# Fitting a nanobody to interleukin-21

How can one binder satisfy a surface that mixes positive charges, negative charges, nonpolar side chains and stretches of loop? Burying an oily group is usually favorable, but a buried polar group needs a partner to replace the water it loses. That is the problem at this site on interleukin-21, a cytokine, here from a cyprinoid fish.

Target sequence: MKASVCFAFAVVCWFAAQAEESPKYLFLKKVMNELDRINNGLETNKSITLNSPTINDLEDCCVKSALNCFQSKVLYLPVVDSKLKTLQKIIQKELLKIVNRVPNCKPKELEKAQCKQCDSYKEVDSQTFVKNLKTLLQKMYAS

Starting nanobody: QVQLVESGGGLVQPGRSLRLSCAASGYISTFLDIAWYRQAPGKQRELVASIFGRRSTNYADSVKGRFTISRDNGKNTVYLQMNSLKPEDTAVYYCNVPLLDYWGQGTQVTVSS

This is the structural model for those sequences.
Amino acid sequence: MKASVCFAFAVVCWFAAQAEESPKYLFLKKVMNELDRINNGLETNKSITLNSPTINDLEDCCVKSALNCFQSKVLYLPVVDSKLKTLQKIIQKELLKIVNRVPNCKPKELEKAQCKQCDSYKEVDSQTFVKNLKTLLQKMYAS
Amino acid sequence: QVQLVESGGGLVQPGRSLRLSCAASGYISTFLDIAWYRQAPGKQRELVASIFGRRSTNYADSVKGRFTISRDNGKNTVYLQMNSLKPEDTAVYYCNVPLLDYWGQGTQVTVSS
């Protein structure tokens, strides 16, 4: 009864049949969309560089520290207006929530991973910084 | 988004083994943790085992040494090997992606003589 009648009574069945887009998944997607808005509003006439984790060679035990590094640097992106500066602050808080949900590896495994400190990552331009952050978040989707 | 389907449950005698599988409909990145929970009748759902990345595993004390969680890097599948099963392991077992709050439908495991 639930499956065959769900679309006709969408409100009642939506909750029972729908589980594909959880609130936590939607939260990550929202942050991705917000980063697109930041990227479209970057000042391009200034050579600002920021430490940026590289994602292709990132150890899984270093995901948390890498995301924390992005979170600590996101406010330094040079955006064109005050609405985007406000959005940067929102994104920083949202990234902290995501950082707190990433699991810690056990201490022994974390030591073996030898995660870089934030200031040891290569400095990149603003567009590359946003691209790298988006790439990390995309890998945290189940794609 | 990813959907999760558990399989491999059943009725077994104490001391025997079962292997549960959690098949995902899409790729599960090593940047995600995957966990097995269980819920016995009248009890709260409890964490059994989790794996983050390729090798970072955690276990509830009640299953440590008997259960092993693993993932197949070339497949979208996570396994729970359950050895030396006891009647107190009787429960519905769920797999879950905690970061994204995705849950499977569950598979029943019953350990009795």

Every structure and binding effect described here is computed, and none is measured. Residues are numbered sequentially along each chain, without an antibody numbering scheme. Mutations are always in the binder, and each variant is built on and compared with the incumbent, the best design so far.

## S29G/T30V/D33E/L99I

Does S29G/T30V/D33E/L99I improve recognition of the target? Yes, predicted recognition improves, and this variant becomes the incumbent.

In binder CDR1, S29 hydrogen-bonded to the backbone of target K139. Now G29 pairs backbone to backbone with target Y141, while V30 and the unchanged F31 do so with target K139. Binder E33 rests on target P103 as D33 did. In CDR3, I99 still lies against target R101 but loses leucine's hydrogen bond to it and its contact with target M140. Closer backbone pairing with the target's C-terminal tail plausibly explains the gain, though no single mutation can be credited.

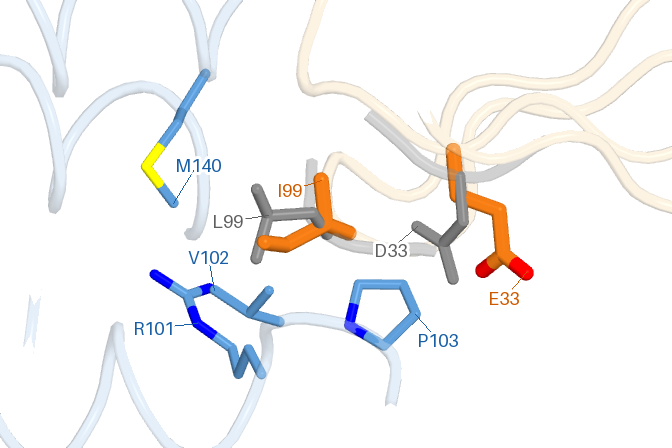
L99I and D33E near target R101, P103 and M140, with old side chains gray, new ones orange and target residues blue. Here and below, any dashes link polar atoms that lie close in one sampled model; the description keeps to bonds found in a majority of the models.

## L32N/P98A

What is the likely effect of L32N/P98A? A predicted gain in binding, so both mutations are carried forward.

Binder L32 lay against target M140, Y141 and A142. Asparagine keeps the M140 contact and hydrogen-bonds to that residue's backbone, a sensible use of an amide beside an extended chain. Binder position 98 only grazes target K24 either way, but neighboring I99 regains the R101 hydrogen bond and M140 contact, and binder Q3 bonds to target Q18. Either mutation could be responsible.

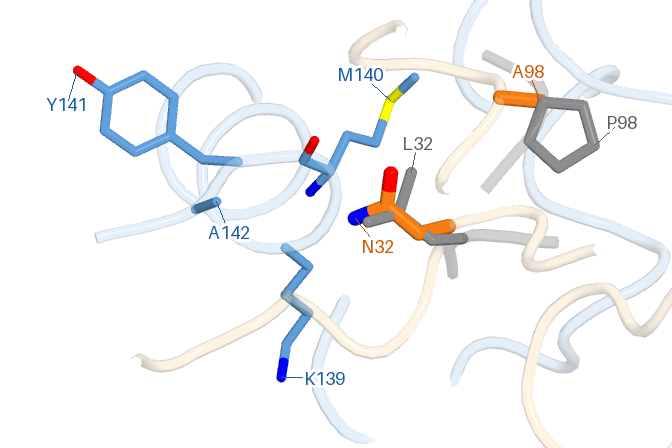
L32N and P98A, shown with target K139 through A142.

## G29N/F31Q/N32Y/A98E

If the incumbent acquired G29N/F31Q/N32Y/A98E, which way would binding move? Sharply downward, the model predicts, and no reliable bound structure emerges.

Binder F31 sat against target L58, V63, L136 and K139, a largely nonpolar patch that should suit glutamine poorly. The variant also replaces G29 and N32, both bonded to the target's tail, and puts an acid at position 98. The blame cannot be divided.

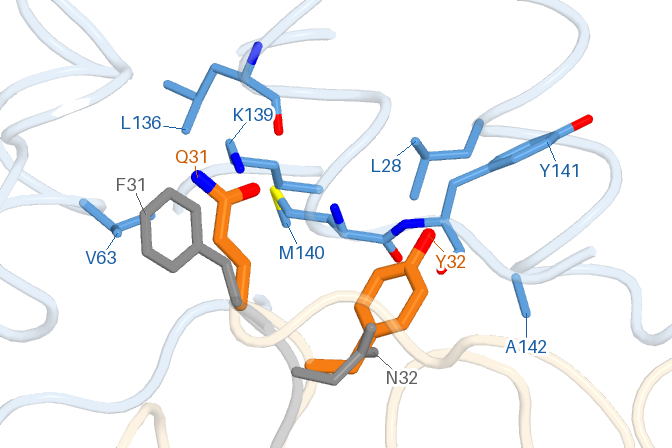
F31Q and N32Y laid onto the incumbent's pose, near target V63, L136 and K139 through A142.

## R54G/R55K

Could R54G/R55K boost affinity for the target? No, it is predicted to reduce binding.

In binder CDR2, R54 packs against target D60 and forms a salt bridge with it. Glycine retains only the backbone hydrogen bond. Binder position 55 stays positive and at the fringe of the interface, so the missing charge pair is the likelier cause.

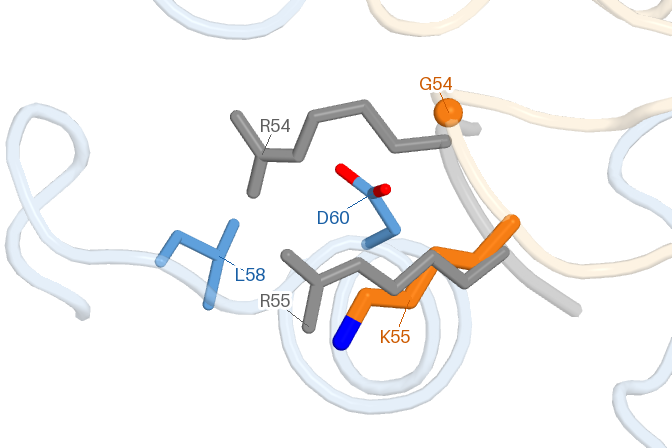
R54G and R55K beside target L58 and D60.

## I28F/G29Q/I99M/Y102V

What consequence does I28F/G29Q/I99M/Y102V have? Predicted binding becomes much weaker, and the model cannot place the binder with confidence.

Binder I28 and G29 lay beside target Y141, I99 against target M140, and Y102 against target S22 and Y25. Enlarging both CDR1 residues may disturb the pairing with the tail, but the CDR3 mutations could also contribute.

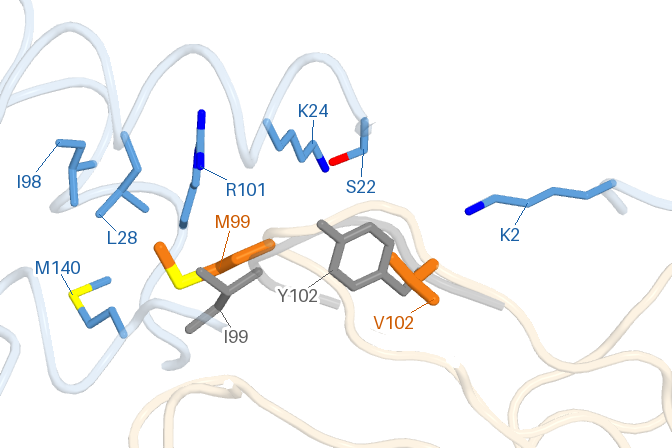
I99M and Y102V laid onto the incumbent's pose, near target S22, K24, R101 and M140.

## Y27H/Y102S

Does Y27H/Y102S cost anything in binding? No, predicted binding holds about level, and the incumbent stays.

Binder position 27 bonds to target S143 through its backbone, which histidine supplies as well as tyrosine. Binder S102 gives up the ring's contacts with target S22 and Y25. Elsewhere, binder N32 and I99 gain hydrogen bonds while Q3 and S56 lose theirs. The ring at 102 appears dispensable, although gains and losses may be cancelling.

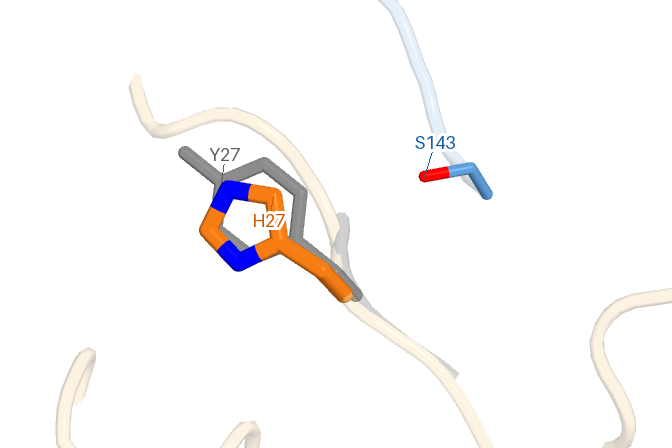
Y27H beside target S143.

## S56G/L100P

Does S56G/L100P confer better recognition? No, predicted recognition is far worse, with no dependable docking.

Binder S56 hydrogen-bonded to target E109, and glycine has no hydroxyl to offer. Binder L100 nestled against target Y25, Y141 and A142, with its backbone bonded to target S22. Proline shortens that nonpolar reach, removes the backbone NH and constrains the loop. Either change could do harm.

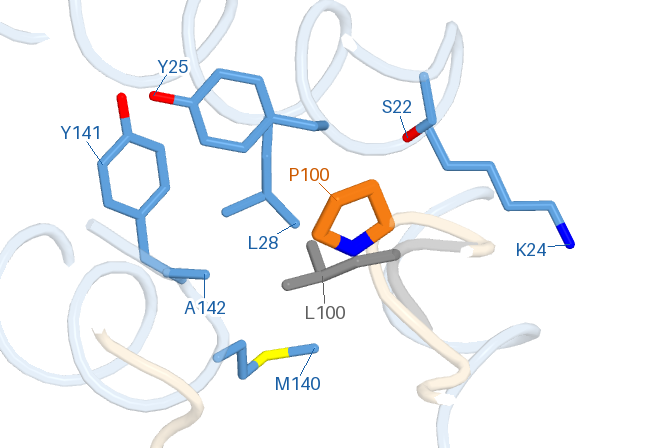
L100P laid onto the incumbent's pose, among target S22, Y25, Y141 and A142.

## G29N/T57S/I99L/Y102A

What should we expect from G29N/T57S/I99L/Y102A? A large loss in computed binding, with the binder's position left uncertain.

Binder T57 bonded to target K106 through its backbone, which serine could also do. Leucine at 99 was present in the starting design, and serine at 102 was tolerated. Suspicion therefore falls on G29N, since glycine permits tight approaches and unusual backbone angles beside target Y141. This is an inference, as position 29 has not been changed alone.

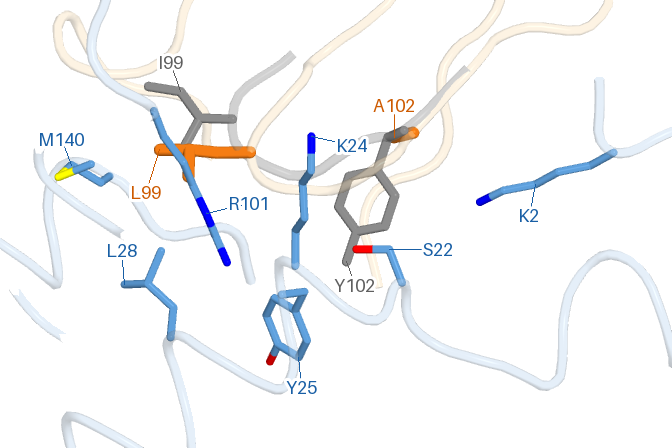
I99L and Y102A laid onto the incumbent's pose, near target S22, Y25, R101 and M140.

## F52M

Suppose the incumbent takes on F52M: where does binding go? It is predicted to fall steeply, and no trustworthy complex is found.

Binder F52 in CDR2 lies against target D60, V63, V102 and P103. Methionine is also hydrophobic, but it is flexible and lacks a flat face. Because the mutation stands alone, it suggests that this spot needs the ring's shape as well as its nonpolar character.

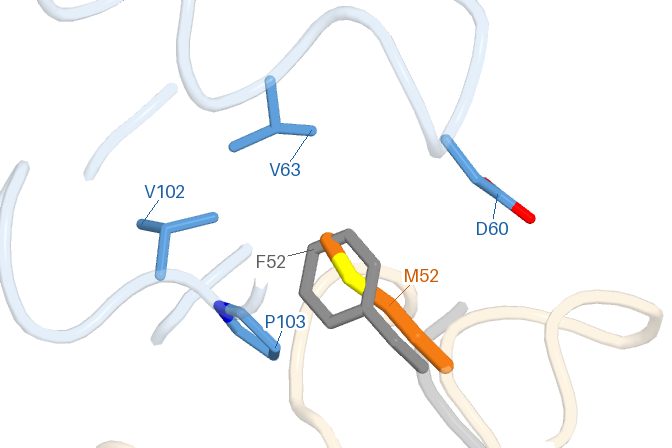
F52M among target D60, V63, V102 and P103.

## Y27F/F31Y/R54Y/I99Y

Could Y27F/F31Y/R54Y/I99Y raise affinity? No, it is expected to lower binding severely, leaving no convincing bound arrangement.

Y27F should preserve the backbone bond to target S143. However, F31Y brings a hydroxyl to the patch around target V63 and L136, R54Y removes the charge facing target D60, and I99Y adds bulk beside target M140. Any of these three might explain the loss.

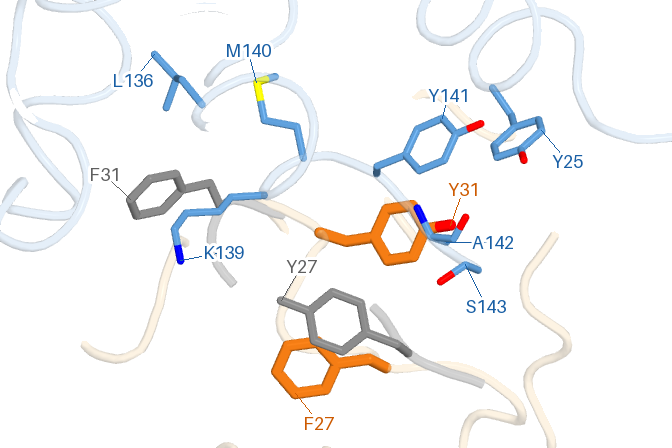
F31Y and Y27F laid onto the incumbent's pose, near target L136, K139 and S143.

## S56N

What does S56N do to binding? Predicted binding becomes weaker.

Binder S56 hydrogen-bonds to target E109, whereas asparagine rests against target C105 without making that bond. The link between binder Q3 and target Q18 also disappears. A short hydroxyl seems better placed than a longer amide to meet this carboxylate.

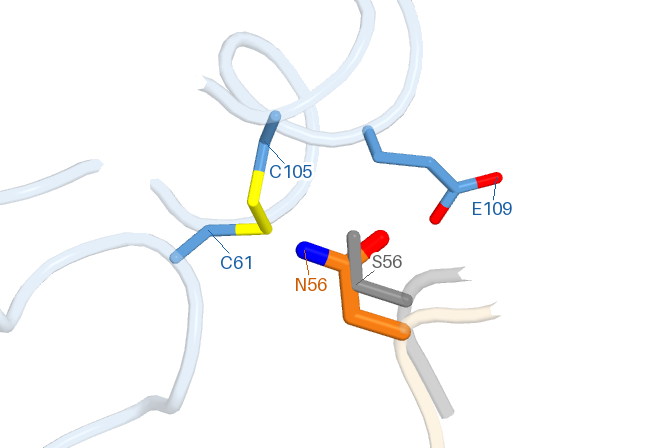
S56N near target C61, C105 and E109.

## G26Q/V30Q/F31W/A98W

Is there a price for G26Q/V30Q/F31W/A98W? Yes, a great deal of predicted binding is lost.

Binder W31 keeps phenylalanine's contacts, reaches target I55 and hydrogen-bonds to target D60. Binder W98 now presses on target K24 and R101, and Q26 on target S143. Binder Q30 keeps its backbone bond to target K139 but loses valine's packing. Meanwhile the whole binder shifts, and its V2 leaves target A142 and S143. The added bulk may make its contacts at the expense of the overall fit.

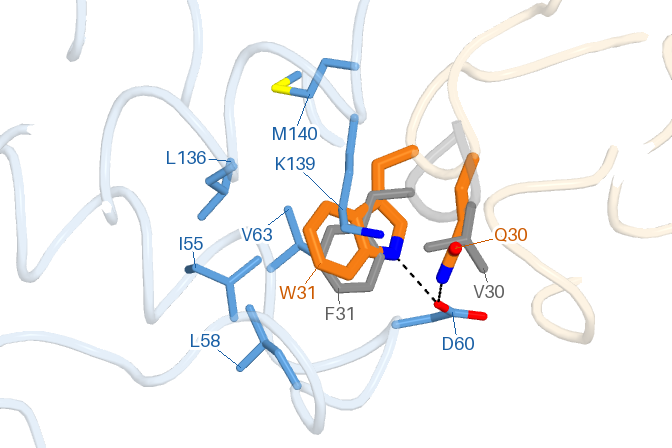
F31W and V30Q near target I55, L58, D60, V63, L136 and K139.

## R54N

Does R54N improve recognition? No, predicted recognition worsens greatly, and the binder has no secure placement.

Asparagine is shorter than arginine and neutral, so it cannot form the salt bridge to target D60. Glycine and tyrosine at binder position 54 also lacked the charge and appeared in variants predicted to be weaker, which supports a role for the ion pair. The contacts do not explain why asparagine fares worse than the glycine variant.

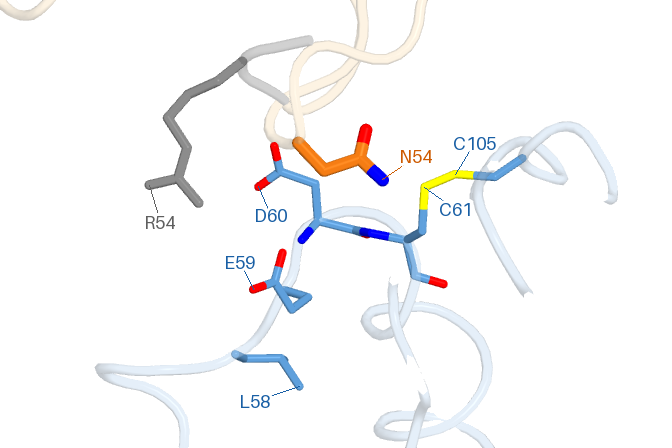
R54N laid onto the incumbent's pose, near target L58, E59, D60 and C61.

## N58A/I99R

What is the likely result of N58A/I99R? A heavy predicted loss in binding, with no credible model of the complex.

Binder N58 only brushed target K106. Binder I99 lay against target M140 with its backbone bonded to target R101, so arginine would bring a positive charge close to target R101 and K24. Repulsion and lost packing are plausible causes, though N58A is not cleared.

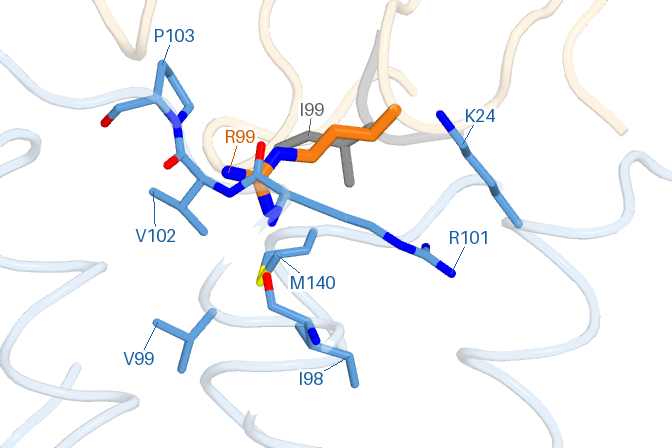
I99R laid onto the incumbent's pose, near target K24, R101 and M140.

## F52M/L100F

With F52M/L100F in the incumbent, which way would binding move? Far downward, by prediction, and the bound position is again unresolved.

Phenylalanine at binder position 100 would have to fit where leucine meets target Y25, Y141 and A142. But F52M alone already causes a loss of this kind, so we learn only that L100F does not rescue it.

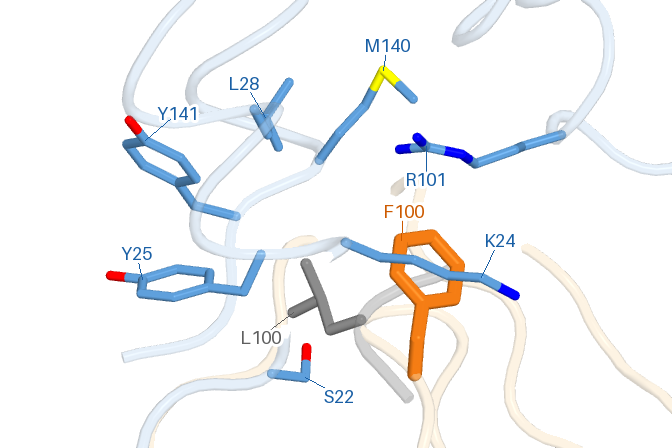
L100F among target S22, Y25, M140 and Y141.

## L100Y

Could L100Y strengthen the interaction? No, it is predicted to weaken binding.

Binder Y100 keeps leucine's contacts, adds target K24 and hydrogen-bonds to the backbone of target M140 and A142. Yet binder I99 loses its hold on target R101 and M140, and binder Q3 its bond to target Q18. The larger ring appears to displace its neighbor, possibly costing more than the new bonds return.

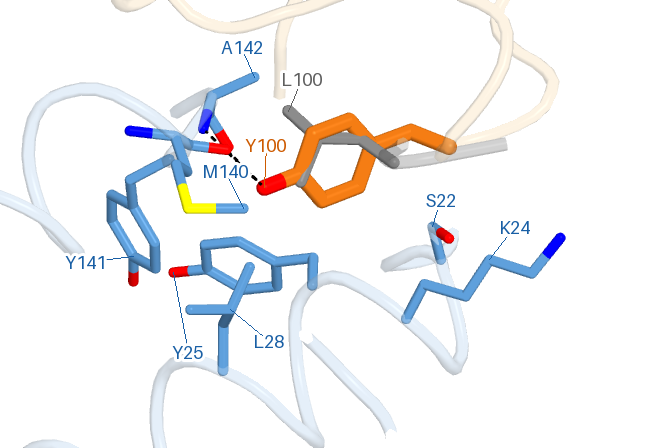
L100Y among target K24, Y25, M140, Y141 and A142.

## Y102I

What consequence does Y102I have? Predicted binding becomes stronger, and this variant takes over as the incumbent.

Binder Y102 lay against target S22 and Y25, which isoleucine scarcely reaches. Binder Q1 now packs on Y25 and bonds to the backbone of S22, and binder N32 gains a bond to the backbone of target Y141, although the Q3 bond is lost. Removing the ring may make room for the binder's N-terminus. Smaller size is not sufficient, however: serine, valine and alanine, each accompanied by other mutations, brought no predicted gain.

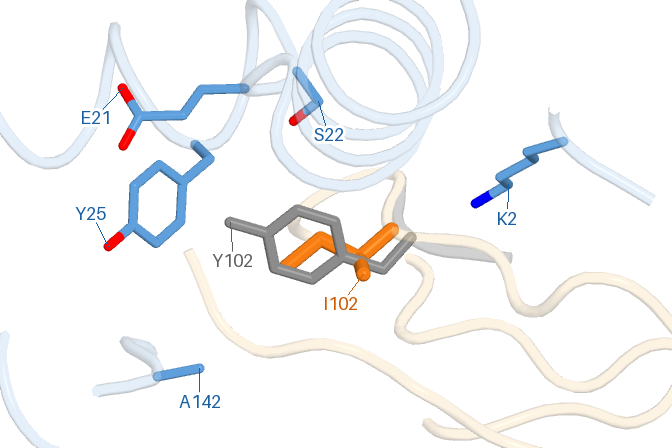
Y102I near target E21, S22, Y25 and A142.

## What the target wants

The best design carries S29G/T30V/L32N/D33E/P98A/L99I/Y102I. It has a confidently modelled interface and is predicted to bind far better than the starting nanobody.

Final sequence: QVQLVESGGGLVQPGRSLRLSCAASGYIGVFNEIAWYRQAPGKQRELVASIFGRRSTNYADSVKGRFTISRDNGKNTVYLQMNSLKPEDTAVYYCNVAILDIWGQGTQVTVSS

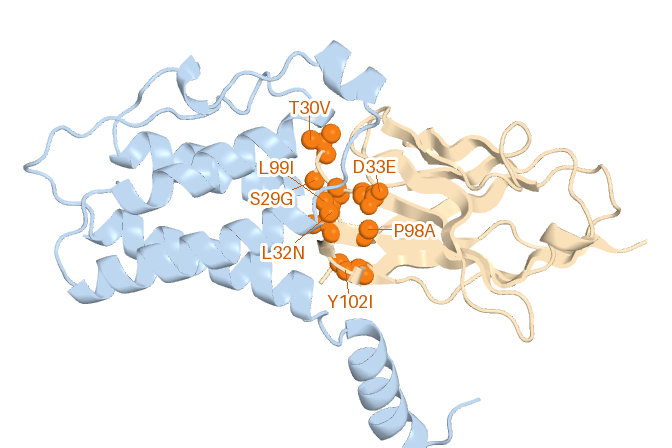
The final complex, with the target pale blue, the binder pale orange and side chains that differ from the start as orange spheres.

The predictions favor a CDR1 that runs along the backbone of target K139 to S143, using binder G29, V30 and the amide of N32, with F31 on the patch formed by target L58, V63 and L136. These preferences rest on combined mutations.

In CDR2, single mutations give firmer support to the aromatic F52 against target V63 and P103, the positive R54 opposite target D60, and the small hydroxyl of S56 at target E109.

In CDR3, the predictions favor moderate aliphatic side chains: binder I99 by target M140, L100 between target Y25 and Y141, and isoleucine over tyrosine at 102.

They argue against losing the ring at 52 or the charge at 54, and against tyrosine at 100. More tentatively, they disfavor larger residues at 29, polar or bulkier ones at 31, a positive charge at 99 and proline at 100. A side chain that gains contacts is worth judging by what its neighbors lose.